# Fitting a nanobody to the acidic loops of a thioesterase

A surface made mostly of loops, with hydrophobic side chains scattered among acidic ones, poses an awkward chemical problem. A binder has to cover the greasy patches without stranding nearby carboxylates and backbone groups away from water. The target here, a PaaI family thioesterase from Ignisphaera, presented such a site.

Target sequence: MSFTLSTLPPSLTEVFKIRGVKINESRSCTTLTIEFSPEMLDDYGYIHGSIISTLNIIGAESAARFNIRDGEVLIVVNANLNFIKQPEVFDDLEVESCIVTRTDRLILVSTVIRCGESDIGRGSVLFVIEKIE

Starting nanobody (VHH): QVQLVESGGGLVQAGGSLRLSCTASGYTDNILLIAWYRQAPGKERELVAAILKTGRTMYADSVKGRFTISRDNTKNTVSLQMDSLKPEDTAVYYCNALQRNPRSGLLTHFWGQGTQVTVSS

Modelled complex:
Amino acid sequence: MSFTLSTLPPSLTEVFKIRGVKINESRSCTTLTIEFSPEMLDDYGYIHGSIISTLNIIGAESAARFNIRDGEVLIVVNANLNFIKQPEVFDDLEVESCIVTRTDRLILVSTVIRCGESDIGRGSVLFVIEKIE
Amino acid sequence: QVQLVESGGGLVQAGGSLRLSCTASGYTDNILLIAWYRQAPGKERELVAAILKTGRTMYADSVKGRFTISRDNTKNTVSLQMDSLKPEDTAVYYCNALQRNPRSGLLTHFWGQGTQVTVSS
Repeated sequence: MSFTLSTLPPSLTEVFKIRGVKINESRSCTTLTIEFSPEMLDDYGYIHGSIISTLNIIGAESAARFNIRDGEVLIVVNANLNFIKQPEVFDDLEVESCIVTRTDRLILVSTVIRCGESDIGRGSVLFVIEKIE
Repeated sequence: QVQLVESGGGLVQAGGSLRLSCTASGYTDNILLIAWYRQAPGKERELVAAILKTGRTMYADSVKGRFTISRDNTKNTVSLQMDSLKPEDTAVYYCNALQRNPRSGLLTHFWGQGTQVTVSS
């Protein structure tokens, strides 16, 4: 089962214009590309931390979804994010997310968030796998 | 300091076209983007289109396919070609530039005075 744009909540798809999804199955990574918008900027012209935080979680979910079965859901139980820097120039945003480790009940995903060539955030997300019965 | 001057607004019938221009003067180095916003009476200001320093363009969904943002040969003028105009496009259109201060690294928005666009039915 691959991640598709239709799996995101409608409110997020109205805010984020996802231009593409790349999947590297051998490395267990996904890369989401999001179109930049001036509306992502705060009053001082910096990319809102909330944008970067949301990319951390939705990026990580995109990678983790390759590792669950029908009837299973992912629940975020921990998310960490380092805000690295603001970009030198604006361009589309990317989040590359790779599975670090997984067990029967947990998936840990690492993320790198970029704007153009600049790393603007690095994070991790821990998911619990729950069965719906 | 950057000064922005808009021109090209006016009255046009629905289905018509207008071309807005925004000319930047003063210290224009390190402009990271130039954008057009609009504000109709009683509504919040909204993004219409932007062009990044890299040349990438982006548009609000409501104007995509009808409006085109471009830089001209001077590189200090950004234009907004508005085709297939609708009454809901009636607003004051503002030019915005975001510039990085080379000394402090801080970003500052500069705004033009606005130009009225009125689309009659």

All structures and binding outcomes described here were computed by a structure prediction model, not measured. Residues are numbered sequentially along each chain, without an antibody numbering scheme. Each step was compared with the working design, the best one up to that point.

## CDR2 beside the target's short helix

Step 1, M58I, was predicted to stabilize the complex and entered the working design. In CDR2, methionine had rested against the target's F36 and P38, whereas isoleucine kept only F36, and the binder's R100 lost its salt bridge to target E88. These losses do not explain the gain, although a stiffer, β-branched side chain may cost less to hold in place.

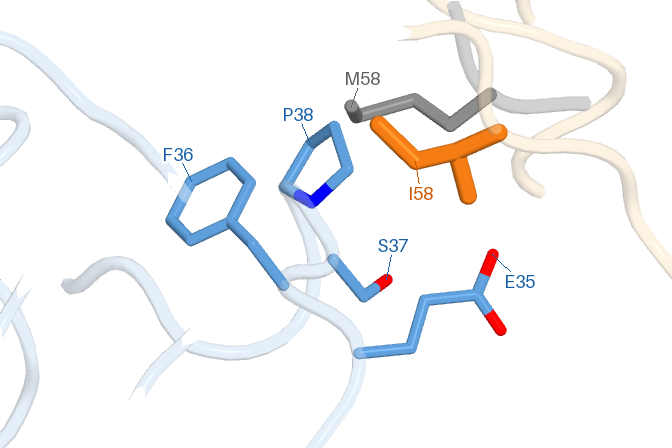
M58I, with the old side chain in gray, the new one in orange, and target E35, F36, S37 and P38 in blue. Dashes in these pictures mark polar contacts in a single prediction; the text goes by what most predictions agree on, which may be fewer bonds.

## CDR1 and CDR3 around target F90 and Y46

Step 2 combined L98F/G105L in CDR3 and left predicted binding about the same, so neither substitution was kept. Binder position 98 stayed against target G45 but traded F90 for L41, while the new L105 found no lasting partner. The binder's L106 and L107 picked up target Y44, and contact with target Y46 passed from L107 to L106, suggesting a rearrangement without net benefit.

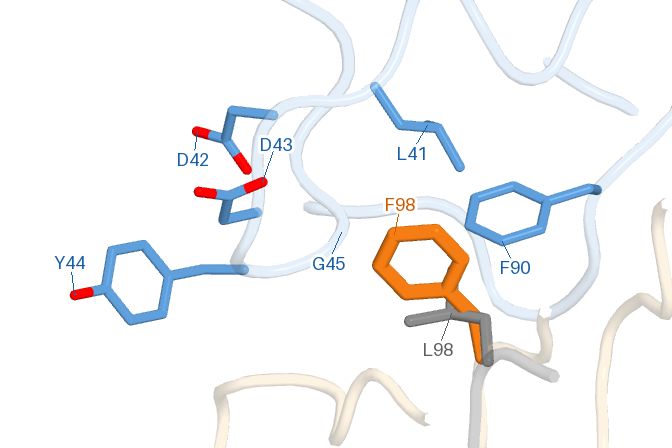
L98F beside target L41 through G45 and F90.

Step 3, L33F/L106A, gave what was expected to be a stronger binder, and both substitutions were carried forward. In CDR1, L33 had touched only target F90, whereas phenylalanine spanned P38, L41 and F90. Shortening L106 sacrificed just a glancing contact with target Y46, and CDR2 gained contacts with target K17, E35 and D92. The broad ring plausibly filled the hydrophobic patch better, though this step did not separate the two changes.

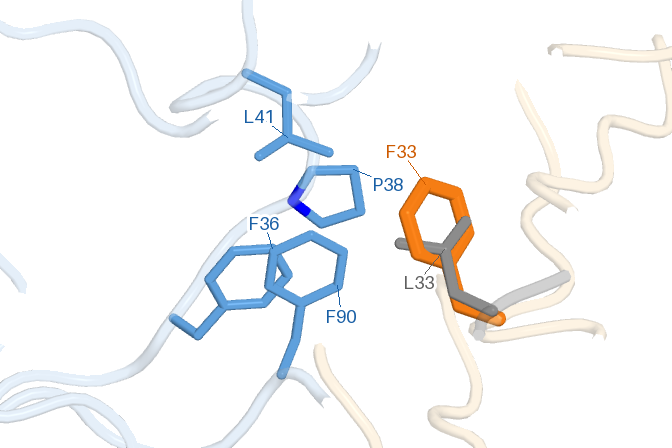
L33F among target F36, P38, L41 and F90.

In step 4, F33L/L107R was predicted to destabilize the complex severely and was discarded. It removed the ring from that patch and put a charge where leucine had lain against target G45 and Y46. Either could have hurt, but the variant could not be placed reliably, so its contacts were unknown.

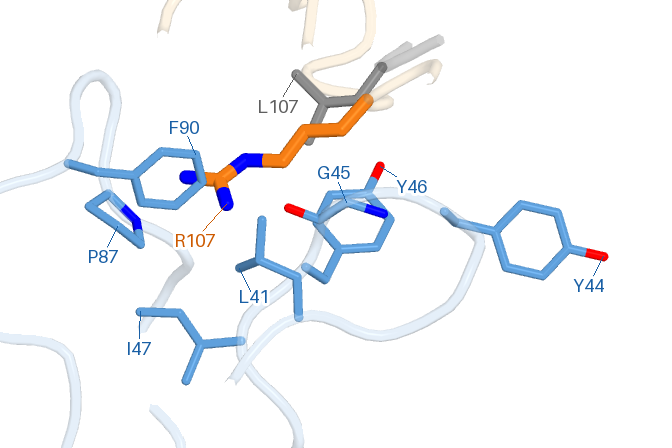
L107R overlaid on the earlier design's pose, near target Y44, G45, Y46 and F90.

The F33L/I58L variant of step 5 was expected to be a much weaker binder and was set aside. L33 touched target F36, P38 and F90 but fell short of L41. L58 kept isoleucine's partners, target E35 and F36, while the binder's R56 stopped packing against target D92. Such modest shifts did not reveal which substitution cost more.

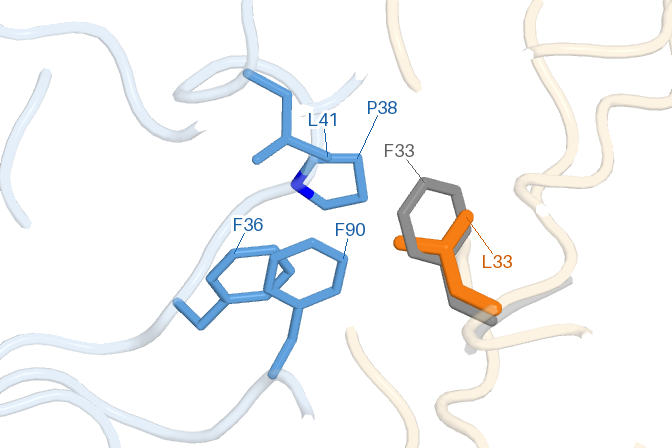
F33L with target F36, P38, L41 and F90.

Step 6 introduced L32M/A106R/L107H, which was predicted to stabilize the complex and became the working design. In CDR1, M32 extended leucine's contact with target F90 to E88 and V89. In CDR3, H107 still lay against target G45 and Y46 and added a hydrogen bond to the G45 backbone, something a leucine side chain cannot do. R106 only grazed target Y46.

The binder's G105 also gained a backbone hydrogen bond to target Y46, while R100 lost its bonds to the backbone of target P87 and E88. The benefit could not be assigned to any one substitution.

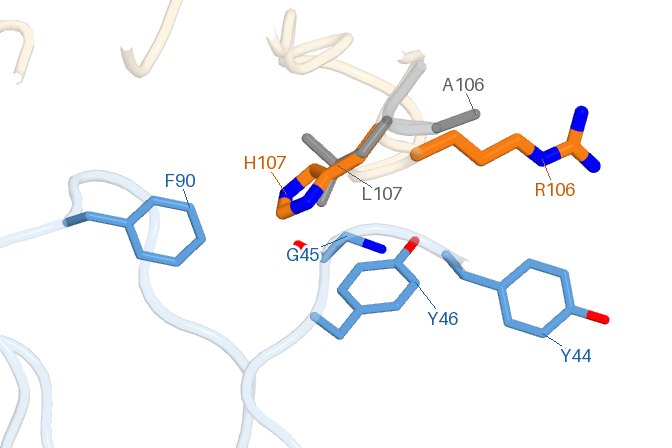
L107H and A106R near target Y44, G45, Y46 and F90.

## The acidic edges at target D42 and D91

With T54V/H109Y, step 7 produced an expected stronger binder, and the pair was retained. Both original residues had only skimmed the target. V54 in CDR2 now sat against target D91, while Y109 in CDR3 lay along D43 and G45 and hydrogen-bonded to the D42 backbone. The binder's M32 gave up target E88. Tyrosine's long ring and polar tip seem suited to an exposed loop, but valine may have shared the credit.

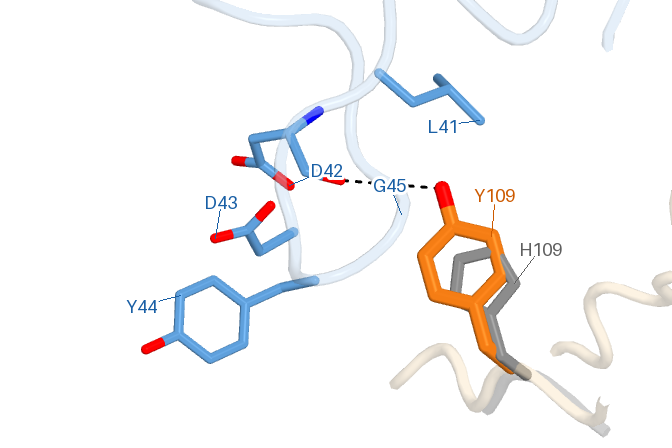
H109Y alongside the target loop from L41 to G45.

Step 8, R56H/Y109F, made no clear difference to predicted stability, and the working design stood. In CDR2, histidine replaced arginine's salt bridges to target D91 and D92 with a hydrogen bond to D91, but also removed a positive charge close to target R19. F109 kept target G45 while losing D43 and the bond to D42. Either those polar contacts were dispensable, or relief from repulsion offset their loss.

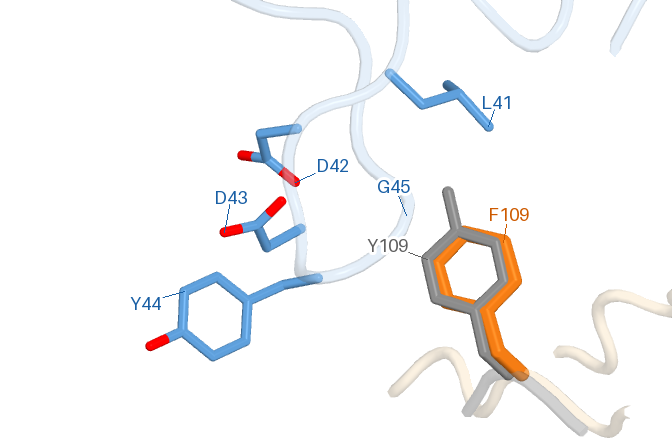
Y109F next to target L41, D42, D43, Y44 and G45.

## CDR3 along target G45 and E88

Step 9 made L98F alone, which was predicted to destabilize the complex greatly and was rejected. Leucine had fitted against target G45 and F90, and no dependable binding arrangement emerged with phenylalanine. The ring had been tolerated in step 2, but alongside G105L and before later substitutions such as L33F. One possible reading is that the interface no longer had room to adjust.

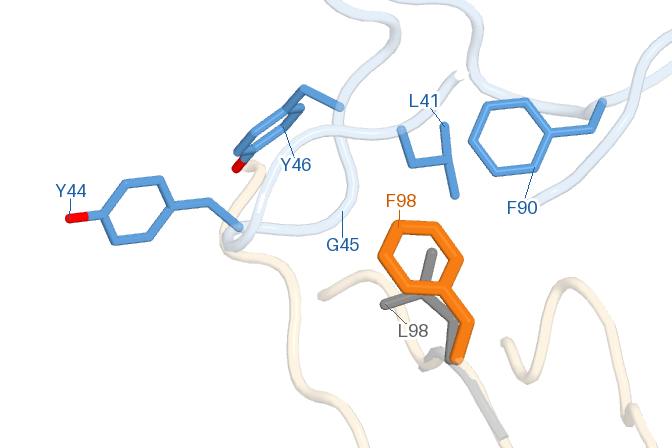
L98F superimposed on the earlier design's pose, with target L41, G45, Y46 and F90.

Step 10, R56Q/R100L/Y109R, yielded what was expected to be a far weaker binder and went no further. Q56 lost the salt bridges to target D91 and D92, L100 lost the one to E88, and R109 merely brushed L41 and D42 instead of lying along that loop. The binder's V54 and Y59 also let go of target D91 and K17. Loosening several edges together probably cost more than the milder changes of step 8.

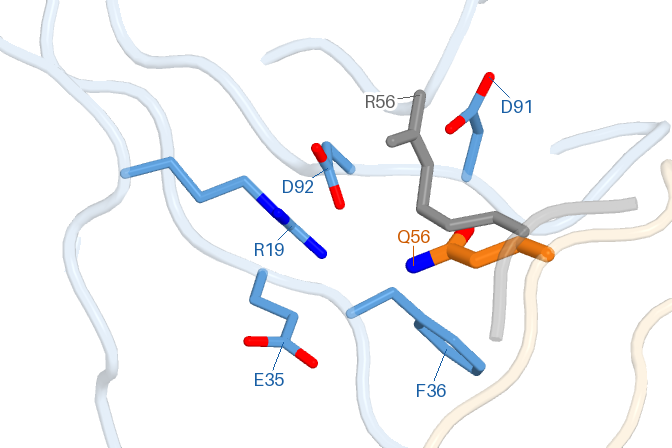
R56Q amid target R19, E35, F36, D91 and D92.

In step 11, H107Y/Y109H was predicted to destabilize the complex sharply and was not adopted. H107 had hydrogen-bonded to target G45 and Y46, and Y109 to target D42. With the rings exchanged, the model gave no trustworthy placement. Tyrosine may have been too large at 107, while histidine at 109 had previously made only faint contact.

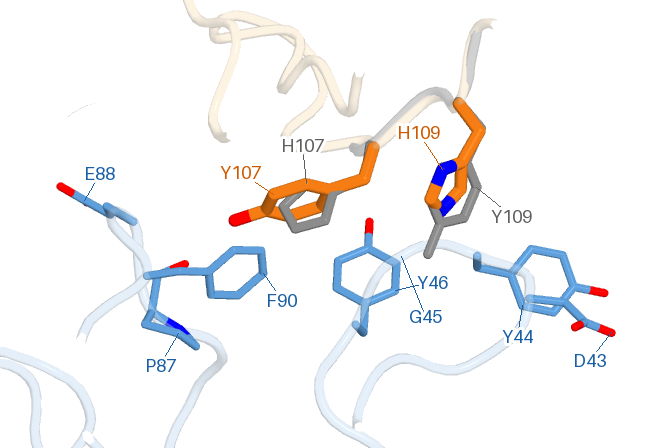
H107Y and Y109H laid onto the earlier design's pose, near target D43 through Y46 and F90.

## The hydrophobic center at target F36 and F90

Step 12 paired L52I/L98F, giving an expected much weaker binder that was dropped. Both leucines had touched target F90, with L52 in CDR2 also covering F36 and L98 covering G45. The variant's contacts could not be modelled with confidence. Because L98F alone had already been damaging, this said little about isoleucine at 52.

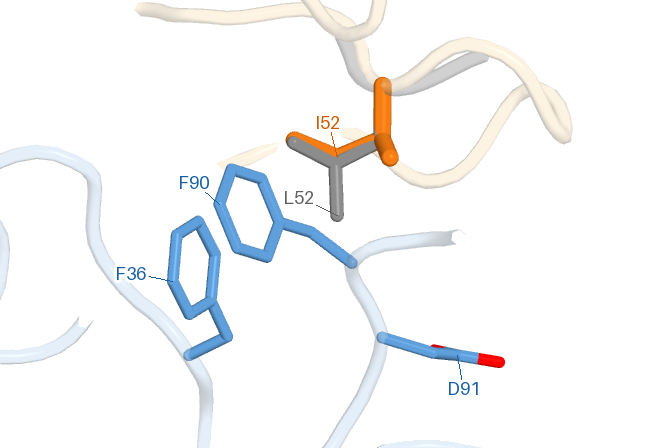
L52I placed on the earlier design's pose, beside target F36, F90 and D91.

Step 13, the single substitution I58L, was predicted to destabilize the complex substantially, so isoleucine stayed. By then I58 rested on target E35. Leucine instead reached F36, P38 and F90, and the binder's L52 lost its hold on F90. Methionine and leucine had now both fared worse than isoleucine, suggesting that β-branching here helped seat the binder and mattered more than extra hydrophobic contact.

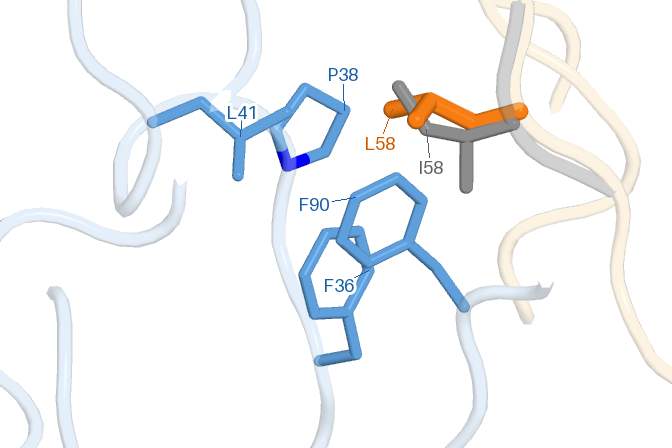
I58L with the old binder laid onto the new pose, showing target F36, P38, L41 and F90.

## The rim near target Y46, R19 and V89

The R106H variant of step 14 was expected to bind about equally well, and arginine remained. Both side chains only grazed target Y46, and the binder's M32 regained target E88 without evident benefit. Such indifference fits a position at the fringe of the interface.

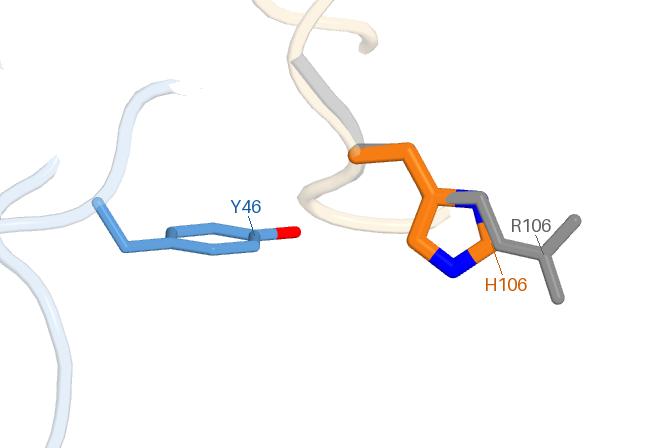
R106H beside target Y46.

Step 15 brought R56G/T57W to CDR2, was predicted to destabilize the complex heavily, and was discarded. R56 had paired with target D91 and D92, while T57 had scarcely reached R19 and E35. No reliable complex emerged, so the cause was uncertain. Since histidine had been tolerated at 56 in step 8, glycine's flexibility or tryptophan's bulk may have mattered beyond the lost charge.

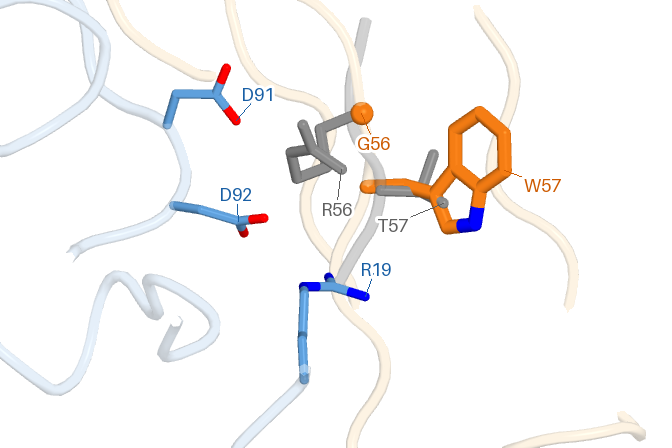
R56G and T57W overlaid on the earlier design's pose, with target R19, D91 and D92.

In step 16, M32K/A50F gave an expected far weaker binder, leaving the working design unchanged. M32 had covered target V89 and F90, and the small A50 in CDR2 had sat against target P38. A charge beside hydrophobic residues and a large ring in a close fit were both plausible liabilities, but the variant's position was too uncertain to distinguish them.

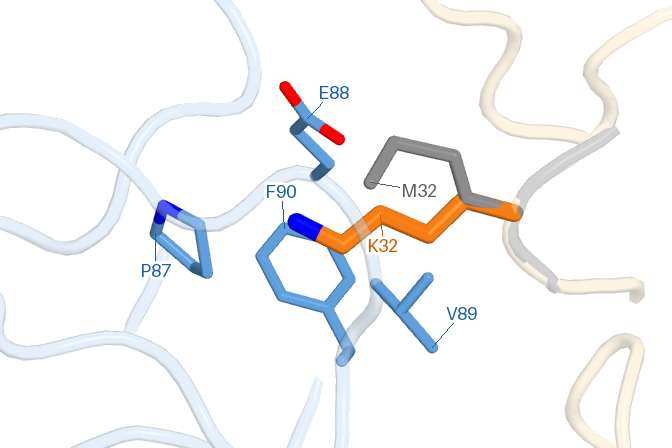
M32K superimposed on the earlier design's pose, near target P87, E88, V89 and F90.

## The whole interface

The best design was the one reached in step 7. It carried L32M/L33F/T54V/M58I/L106R/L107H/H109Y and was expected to be a much stronger binder than the start, with a confidently modelled interface.

Final sequence: QVQLVESGGGLVQAGGSLRLSCTASGYTDNIMFIAWYRQAPGKERELVAAILKVGRTIYADSVKGRFTISRDNTKNTVSLQMDSLKPEDTAVYYCNALQRNPRSGRHTYFWGQGTQVTVSS

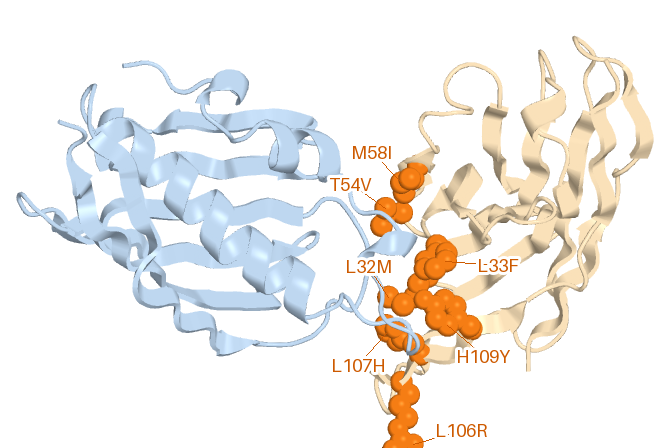
The final complex, with the target in pale blue, the binder in pale orange, and side chains that differ from the start as orange spheres.

The predictions favored closely fitted hydrophobic cover over target F36, P38, L41 and F90. The binder supplied it with an aromatic F33, a flexible M32, leucines at 47, 52 and 98, and a small A50, with β-branched I58 alongside. The clearest single-substitution evidence supported isoleucine at 58 and, in the final setting, leucine at 98.

Around that center, the favored designs placed polar rings, H107 and Y109, against the target loop from D42 to Y46, and V54 against target D91. The binder's R56, R100 and D61 met opposite charges at target D91 and D92, E88, and K17, respectively. There was some latitude at the edges, since R56H/Y109F and R106H were tolerated.

The predictions argued against leucine at binder position 58 and phenylalanine at 98 in the finished interface. On the less direct evidence of combined substitutions, they also discouraged positive charges at 32 or 107, bulky rings at 50 or 57, and giving up several edge contacts at once.